Design review: an antibody Fv against a bacterial DUF4920 domain-containing protein

Target sequence: MTSRNIAFMTGVLFFMLSGPVASQDWVDIKNPKELRALYSNKTFRSTYLGVPVVEHFRADGKGILISAELRTPCTWEVKGNDQVCVSDEKGTDCYKFQRNKKNREEYVRLRQGRPFMTILKVEDGVPEF

Starting Fv: VH: EVQLVQSGAEVKKPGSSVKVSCKASGGTFRTQAFSWVRQAPGQGLEWMGGIAPEFGAANYAQKFQGRVTITADESTSTAYMELSSLRSEDTAVYYCARIQQDQEGFSSWGQGTLVTVSS VL: NFMLTQPHSVSESPGKTVTISCTRSSGSITSSSIYWYQQRPGSAPTTVIYRNSIRPSGVPDRFSGSIDSSSNSASLTISGLKTEDEADYYCQSQDSSTSAWVFGGGTKLTVL

Structure prediction before any mutation:
């Protein structure tokens, strides 16, 4: 029953820009080499519903979610031309990606075609706190 | 439609701790986020921190870092806020508020819990 | 790391229009959504505007929200004031770099 509540201009708009912004601010990433580079030996600093989430992804396909004291292992794999699938003990989610044209450090992760999470910064290597 | 029901008022001594509960009904608890906001008598709203149960991730306002712990229990659909080392300045109404993805703000609020800190 | 500044109080007569400002101290007002909450005495806050200008179901259309980038501010406008509009009003935004939520100081609206 949550799908009805997700319909607010989710697929295109990150800056609360209706209509006009969809045409010029974001680029779909449809290159598997680019997606592999986005993940390999990278740390994502993201926000989810106003709460920070830190994830680290190794070049060998392993990763870890880091939140407060919690460390949750996962794996990641580029699938097709435009998806990265992440698996943990609770299942697998596959994401598509858009990169902000005006801020090359910003990405939106799309789950099932809808904005799921904003990646605010991508850093090389393991996270430093 | 969505309701947040908080635990009842408390009277505490300085130096003690308080733990306020917030039981959510409606929606899917795991995929929402819950924040805690307090309001001292005659004062404005002050964000304390929040939690997203799906990731187990909590975020705290710097002012409360080290004194506040925010947790969630999916099995009971209940969020908790614990504030330690209480002082008289902590006397306030404590609210929980819910964030749904489709609204991107505090869409539902609990009724508030008065915590009085007095000797 | 920013503040949201609101006037301490505003007043106006029934039937008139009032505007409550919310000015961001650093960074752009457009970098995050602005939310507005109404709080009547003794009650929990309720949302009257979200995402800058959208009314939740049940909020009268005499409530409207707007953004002015040139003054780095947001505004809540209430037209056709009714005595039931007498309340405290808070703006809110989120610091996108830290995910911290920031409330404005609040504005007491008196309907005379």
């Amino acid at each position: 029953m949550t799908s009805r509540n997700i319909a607010f201009m989710t697929g295109v708009l990150f800056f609360m820009l209706s209509g006009p912004v969809a045409s010029q601010d974001w680029v779909d990433i449809k290159n598997p080499k680019e997606l592999r580079a986005l993940y390999s030996n990278k740390t994502f600093r993201s926000t989810y519903l106003g709460v920070p989430v830190v994830e680290h992804f190794r070049a060998d396909g392993k990763g870890i979610l880091i939140s407060a004291e919690l460390r949750t292992p996962c794996t990641w794999e580029v699938k097709g031309n435009d998806q990265v699938c992440v698996s943990d003990e609770k299942g697998t989610d596959c994401y598509k990606f858009q990169r902000n044209k005006k801020n090359r450090e910003e990405y939106v992760r799309l789950r099932q075609g809808r904005p799921f999470m904003t990646i605010l910064k991508v850093e090389d290597g393991v996270p430093e706190f | 439609e969505v309701q947040l029901v908080q635990s009842g008022a408390e009277v505490k001594k300085p130096g003690s701790s308080v733990k306020v509960s917030c039981k959510a009904s409606g929606g899917t608890f795991r995929t929402q986020a819950f924040s805690w906001v307090r309001q001292a008598p005659g004062q404005g709203l002050e964000w304390m921190g929040g939690i997203a149960p799906e990731f187990g991730a909590a975020n705290y306002a710097q002012k409360f870092q080290g004194r506040v712990t925010i947790t969630a229990d999916e099995s009971t659909s209940t969020a908790y806020m614990e504030l330690s080392s209480l002082r008289s300045e902590d006397t306030a109404v404590y609210y929980c508020a819910r964030i749904q993805q489709d609204q991107e703000g505090f869409s539902s609020w609990g009724q508030g819990t008065l915590v009085t800190v007095s000797s | 790391n920013f503040m949201l500044t609101q006037p301490h109080s505003v007043s106006e007569s029934p039937g008139k229009t009032v505007t409550i400002s919310c000015t961001r101290s650093s960074g752009s007002i457009t970098s995050s959504s602005i939310y507005w909450y109404q709080q009547r005495p003794g009650s929990a806050p309720t949302t009257v505007i979200y995402r800058n200008s959208i009314r939740p179901s049940g909020v009268p259309d005499r409530f409207s929200g707007s953004i002015d980038s040139s003054s780095n501010s947001a505004s809540l406008t209430i037209s056709g004031l009714k005595t039931e509009d007498e309340a405290d009003y808070y703006c809110q935004s989120q610091d996108s770099s830290t995910s911290a939520w920031v409330f404005g100081g609040g504005t007491k609206l008196t309907v005379l």

The site is mostly β-strand, with a loop at target Leu49 and Gly50. Target Tyr48, Val51, Leu65, Phe116 and Met117 provide a hydrophobic surface, while Lys90, Asp93 and Arg111 add charge. Numbering runs sequentially along each chain.

All structures and binding changes come from a model's predictions of the interface, not from measurement. Each variant is built on and compared with the incumbent, the best design so far, and a swap carries forward only if it makes a new incumbent.

1. Heavy-chain Gln32→Asp replaces a CDR-H1 residue that only grazes target Leu49. Swapping in Asp is predicted to make the Fv a stronger binder, and this variant becomes the incumbent. Asp32 also just grazes Leu49, while the pose shifts, parting heavy-chain Ala52 from target Tyr48 and breaking the hydrogen bond from light-chain Ser99 to target Thr47. No new contact explains the gain; a short, acidic side chain may suit the loop's shape.

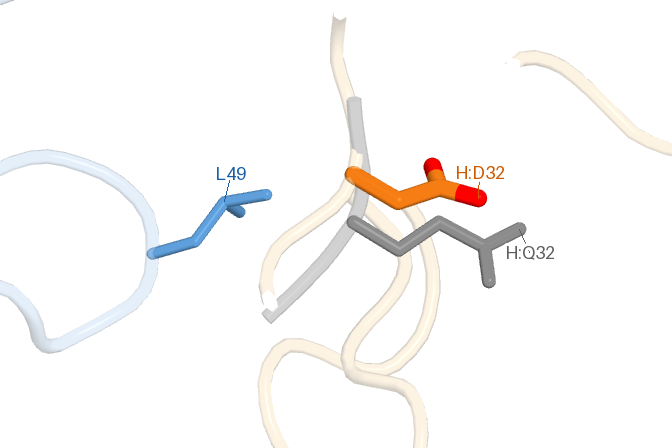
Heavy-chain Gln32→Asp beside target Leu49, with the old side chain gray, the new one orange and the target blue. In every panel, a dashed line is a polar contact in that particular model; the text goes by what most predictions agree on, which may be fewer bonds.

2. Heavy-chain Thr31→Asp alters the neighbouring residue, which has a backbone hydrogen bond with target Tyr48. Predicted effect on binding: essentially none. Asp31 keeps that bond and adds a salt bridge to target Arg111, whose benefit may be offset by the cost of stripping water from the charges.

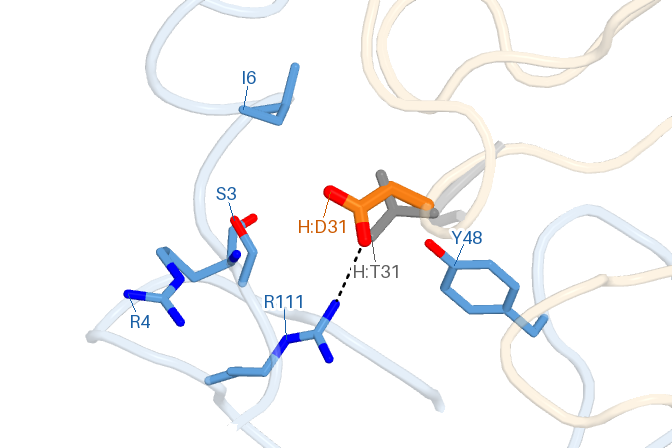
Heavy-chain Thr31→Asp with target residues including Tyr48 and Arg111, the old binder overlaid on the new pose.

3. Heavy-chain Gln101→Phe changes a CDR-H3 residue resting against target Leu49. The model flags a possible affinity loss. Phe101 lies against target Arg114 instead, and the shifted pose gains some contacts but loses the salt bridge from heavy-chain Glu54 to target Arg111. The ring may be too bulky for the space beside Leu49.

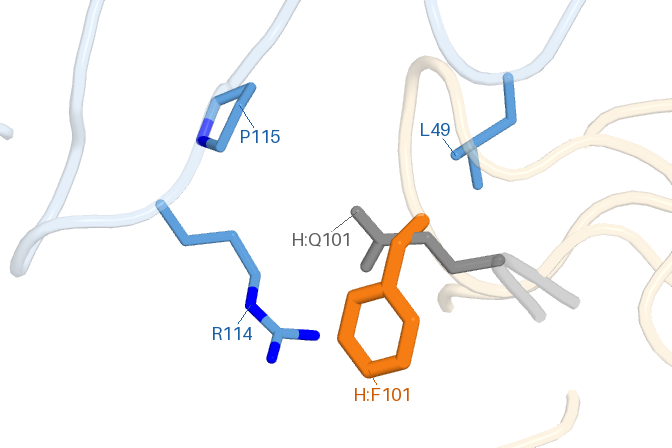
Heavy-chain Gln101→Phe with target Leu49, Arg114 and Pro115.

4. Heavy-chain Glu54→Asp shortens a CDR-H2 residue that forms a salt bridge with target Arg111, touches Phe116 and sits near the like-charged Asp93. The swap is expected to leave a far weaker binder. The model cannot place this variant reliably, so its contacts are unknown. Asp plausibly lacks the reach for target Arg111 and Phe116 while still repelling Asp93.

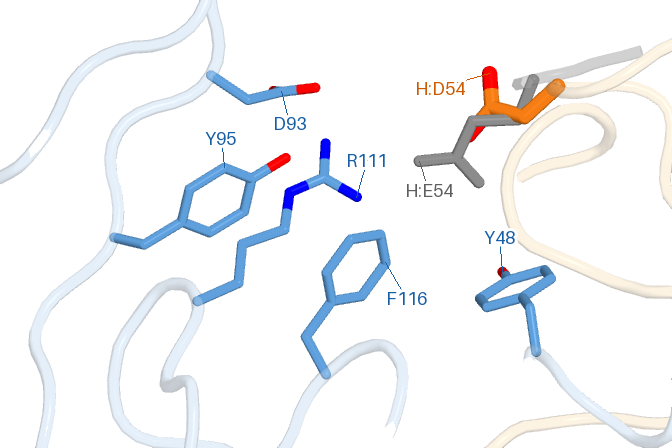
Heavy-chain Glu54→Asp with target Tyr48, Asp93, Tyr95, Arg111 and Phe116.

5. Light-chain Ser99→Ala removes the hydroxyl from a CDR-L3 residue touching target Pro52. Computed effect on binding: neutral. In a shifted pose, Ala99 meets target Thr47 and Gly50, and heavy-chain Asn59 replaces light-chain Gln94 in bonding to the Gly50 backbone. Either small side chain seems to fit.

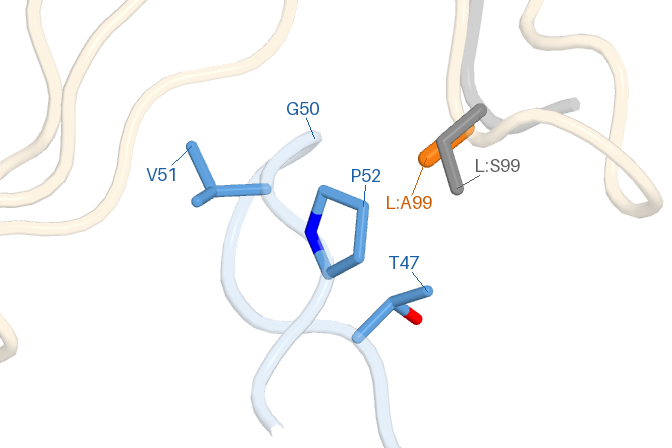
Light-chain Ser99→Ala with target Thr47, Gly50, Val51 and Pro52, overlaid in the new pose.

6. Heavy-chain Gln101→Leu puts an aliphatic side chain where Gln meets target Leu49. The prediction flags a possible no-op for affinity. Leu101 keeps the Leu49 contact that Phe gives up, suggesting that fit matters more here than the amide does.

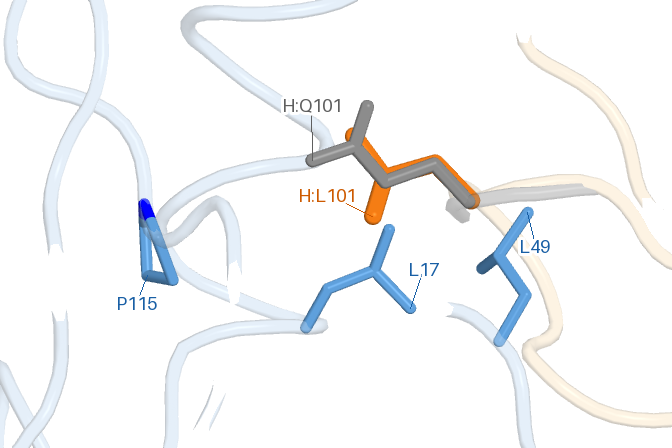
Heavy-chain Gln101→Leu with target Leu17, Leu49 and Pro115, overlaid in the new pose.

7. Heavy-chain Asp32→Met exchanges the acid skimming target Leu49 for a longer, nonpolar side chain. Swapping in Met is predicted to weaken binding greatly. No dependable pose emerges. With Asp ahead of both Gln and Met, the position appears to prefer shortness or negative charge, perhaps through an effect on CDR-H1 itself.

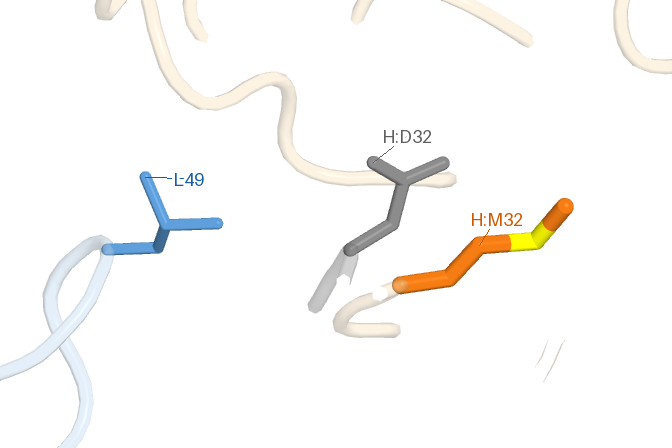
Heavy-chain Asp32→Met near target Leu49, the variant overlaid on the earlier pose.

8. Light-chain Gln94→Ser shortens a CDR-L3 residue hydrogen-bonded to the backbone of target Gly50. Modelled effect on binding: no real change. Ser94 has no consistent target contact, while heavy-chain Phe55 gains a backbone hydrogen bond with target Ser67. The Gly50 bond is probably minor or easily compensated.

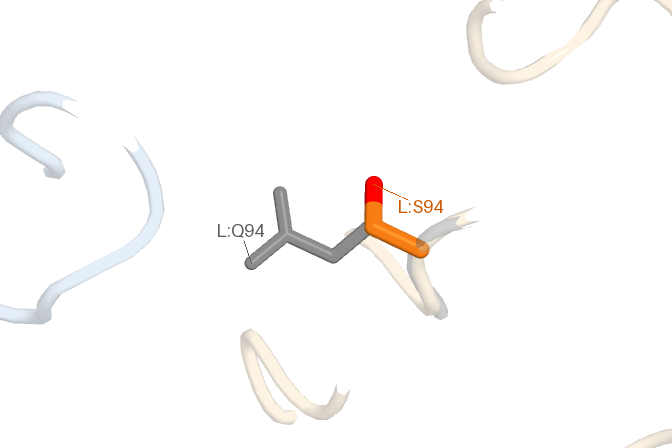
Light-chain Gln94→Ser overlaid in the new pose, with no target residue near enough to draw.

9. Heavy-chain Gln100→Thr places a β-branched side chain at a CDR-H3 position that scarcely reaches target Leu49. The model flags a possible affinity gain, and Thr100 joins Asp32 in the new incumbent. Its own contact is just as faint. The pose shifts, moving heavy-chain Arg30 from near target Arg111 toward Lys90 and lifting heavy-chain Glu54 off target Phe116. These contacts do not account for the improvement.

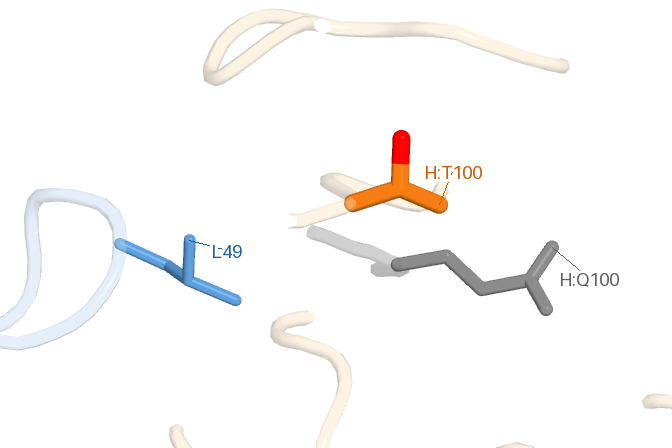
Heavy-chain Gln100→Thr near target Leu49.

10. Heavy-chain Arg30→Gln neutralizes a CDR-H1 residue close to the like-charged target Lys90. The swap is predicted to leave a much weaker binder. Gln30 makes no lasting contact, and heavy-chain Gly56 loses its backbone hydrogen bond with target Ser67. Relieving repulsion would ordinarily help, so Arg may support the pose in a way its direct contacts do not reveal.

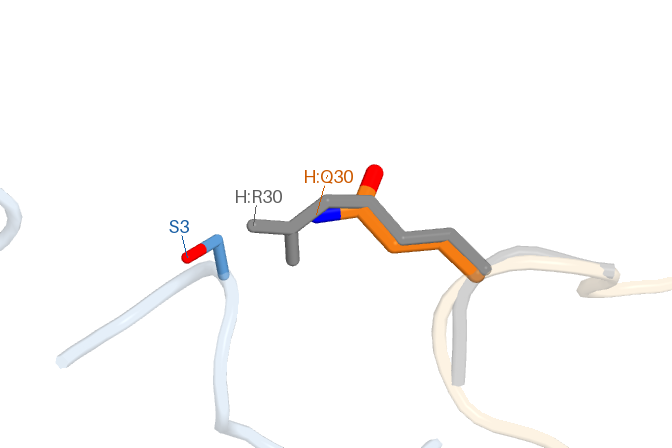
Heavy-chain Arg30→Gln with target Ser3, overlaid in the new pose.

11. Heavy-chain Ala52→Val enlarges a CDR-H2 residue sitting against target Val51. Predicted effect on binding: unfavorable. Val52 touches both Tyr48 and Val51 on the target, but the pose shifts: heavy-chain Phe55 leaves target Leu65 and Phe116, and heavy-chain Gly56 loses its bond to target Ser67. The extra bulk probably levers the loop out of place.

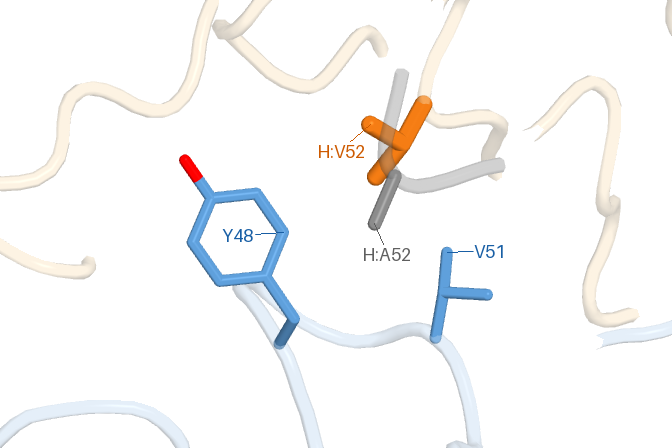
Heavy-chain Ala52→Val with target Tyr48 and Val51.

12. Heavy-chain Phe55→Thr replaces a CDR-H2 residue that contacts target Tyr48, Val53, Leu65, Phe116 and Met117 and has a backbone hydrogen bond with Ser67. The flag here is a large predicted affinity loss. The model settles on no convincing pose, likely because small, polar Thr cannot cover the hydrophobic surface that the ring does.

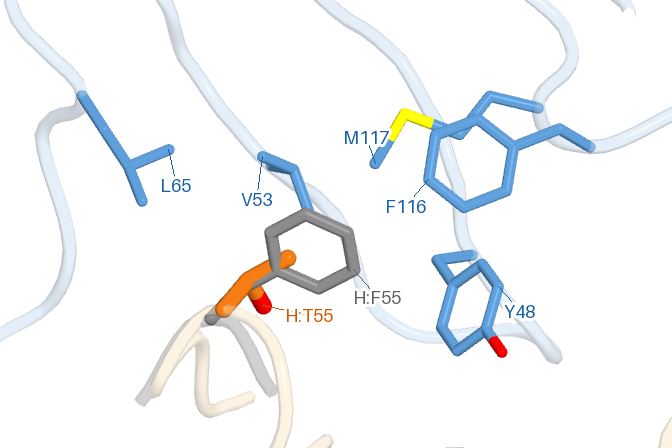
Heavy-chain Phe55→Thr with target Tyr48, Val53, Leu65, Phe116 and Met117, overlaid on the earlier pose.

13. Heavy-chain Asn59→Val changes the CDR-H2 residue lying against target Pro52. Swapping in Val is expected to leave an equally good binder. Val59 touches target Val51 as well as Pro52, but the pose shifts, separating heavy-chain Phe55 from target Val53 and breaking the heavy-chain Gly56 bond to target Ser67. Gains and losses may cancel.

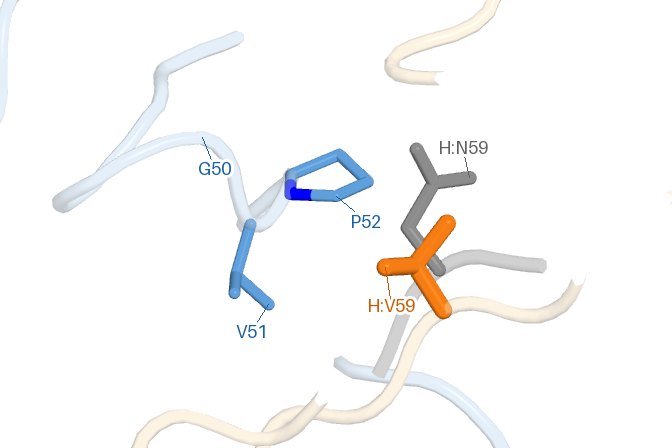
Heavy-chain Asn59→Val with target Gly50, Val51 and Pro52.

14. Heavy-chain Glu54→Phe substitutes a ring for the acid that pairs with target Arg111 and lies near Asp93. Computed effect on binding: favorable, making this variant the incumbent. Phe54 rests against target Asp93, Arg111 and Phe116. As the pose shifts, heavy-chain Arg30 leaves target Lys90 for a salt bridge with Asp93, though it also nears Arg111, and the backbone bond to target Ser67 passes from heavy-chain Gly56 to Ala58. Taken with the Asp variant, this suggests that reach and packing outweigh negative charge at a spot flanked by both an acid and a base.

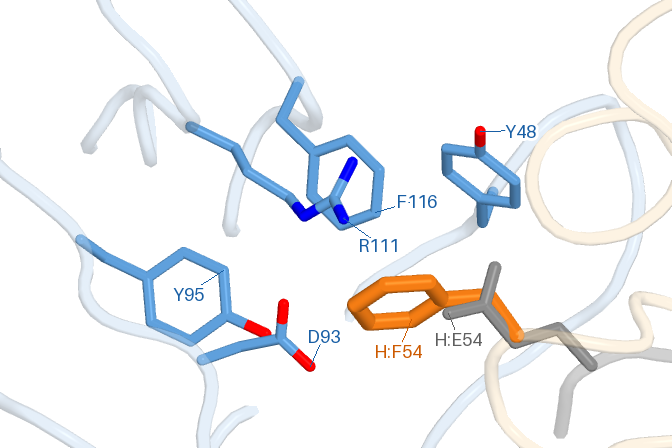
Heavy-chain Glu54→Phe with target Tyr48, Asp93, Tyr95, Arg111 and Phe116.

15. Light-chain Gln94→Leu removes an amide that touches target Gly50 and hydrogen-bonds to its backbone. The model flags affinity as likely unchanged. Leu94 retains the contact without the bond, which, as with Ser, looks dispensable.

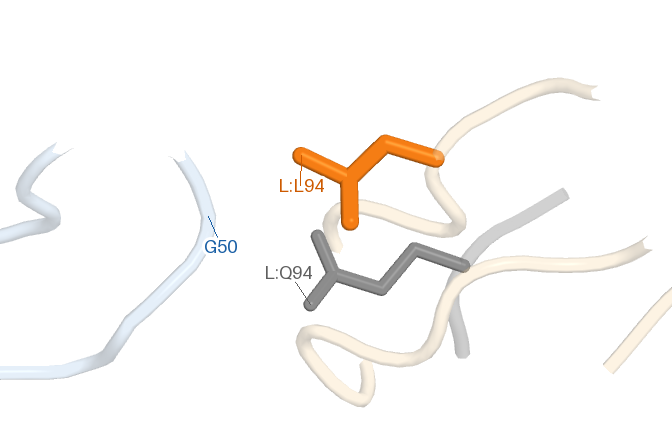
Light-chain Gln94→Leu beside target Gly50.

16. Heavy-chain Thr100→Arg brings a long, cationic side chain to the position brushing target Leu49. The swap is predicted to leave binding about as strong. Arg100 likewise hardly meets Leu49, so the contacts leave unexplained why two such different residues both do better than Gln.

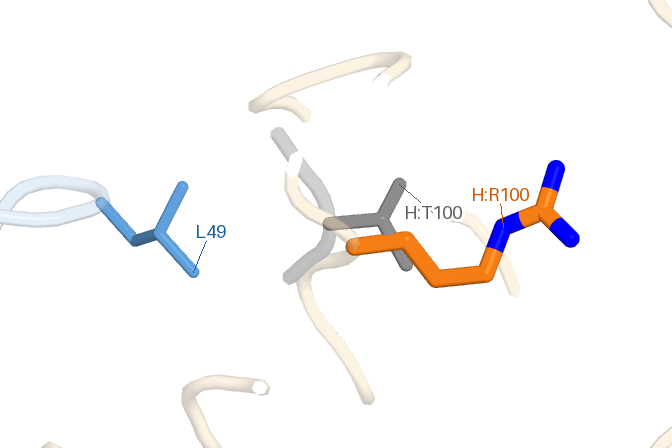
Heavy-chain Thr100→Arg near target Leu49.

The best design is variant 14, carrying heavy-chain Gln32→Asp/Glu54→Phe/Gln100→Thr. It is predicted to bind far better than the starting Fv, and its interface is modelled with confidence.

Final Fv: VH: EVQLVQSGAEVKKPGSSVKVSCKASGGTFRTDAFSWVRQAPGQGLEWMGGIAPFFGAANYAQKFQGRVTITADESTSTAYMELSSLRSEDTAVYYCARITQDQEGFSSWGQGTLVTVSS VL: NFMLTQPHSVSESPGKTVTISCTRSSGSITSSSIYWYQQRPGSAPTTVIYRNSIRPSGVPDRFSGSIDSSSNSASLTISGLKTEDEADYYCQSQDSSTSAWVFGGGTKLTVL

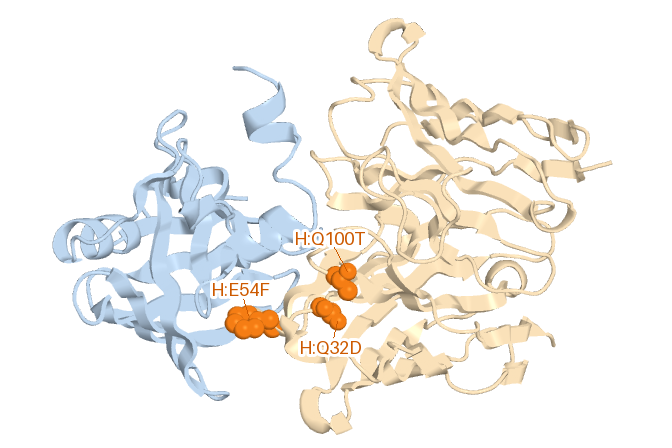
The whole final complex, with the target pale blue, the binder pale orange and side chains that differ from the start as orange spheres.

The predictions favor an interface centred on heavy-chain CDR-H2: Phe55 on the target's hydrophobic strands, Phe54 across target Asp93, Arg111 and Phe116, and a small Ala52 that appears to let the loop sit close. Elsewhere on the heavy chain they favor Arg30, Asp32 and either Thr or Arg at 100, although the last two positions hardly touch the target. Heavy-chain Ala33, Ile99 and Gln101 gather around target Leu49, with Leu an acceptable alternative at 101. Heavy-chain framework Glu74 pairs with target Lys90, a contact that no variant tests.

Heavy-chain 31 and 59 and light-chain 94 and 99 tolerate the swaps tried, and an added salt bridge or hydrophobic contact there brings no predicted gain. The changes the predictions advise against are all on the heavy chain: Gln at 30, Met at 32, extra bulk at 52, a short acid at 54, a small polar residue at 55 and Phe at 101.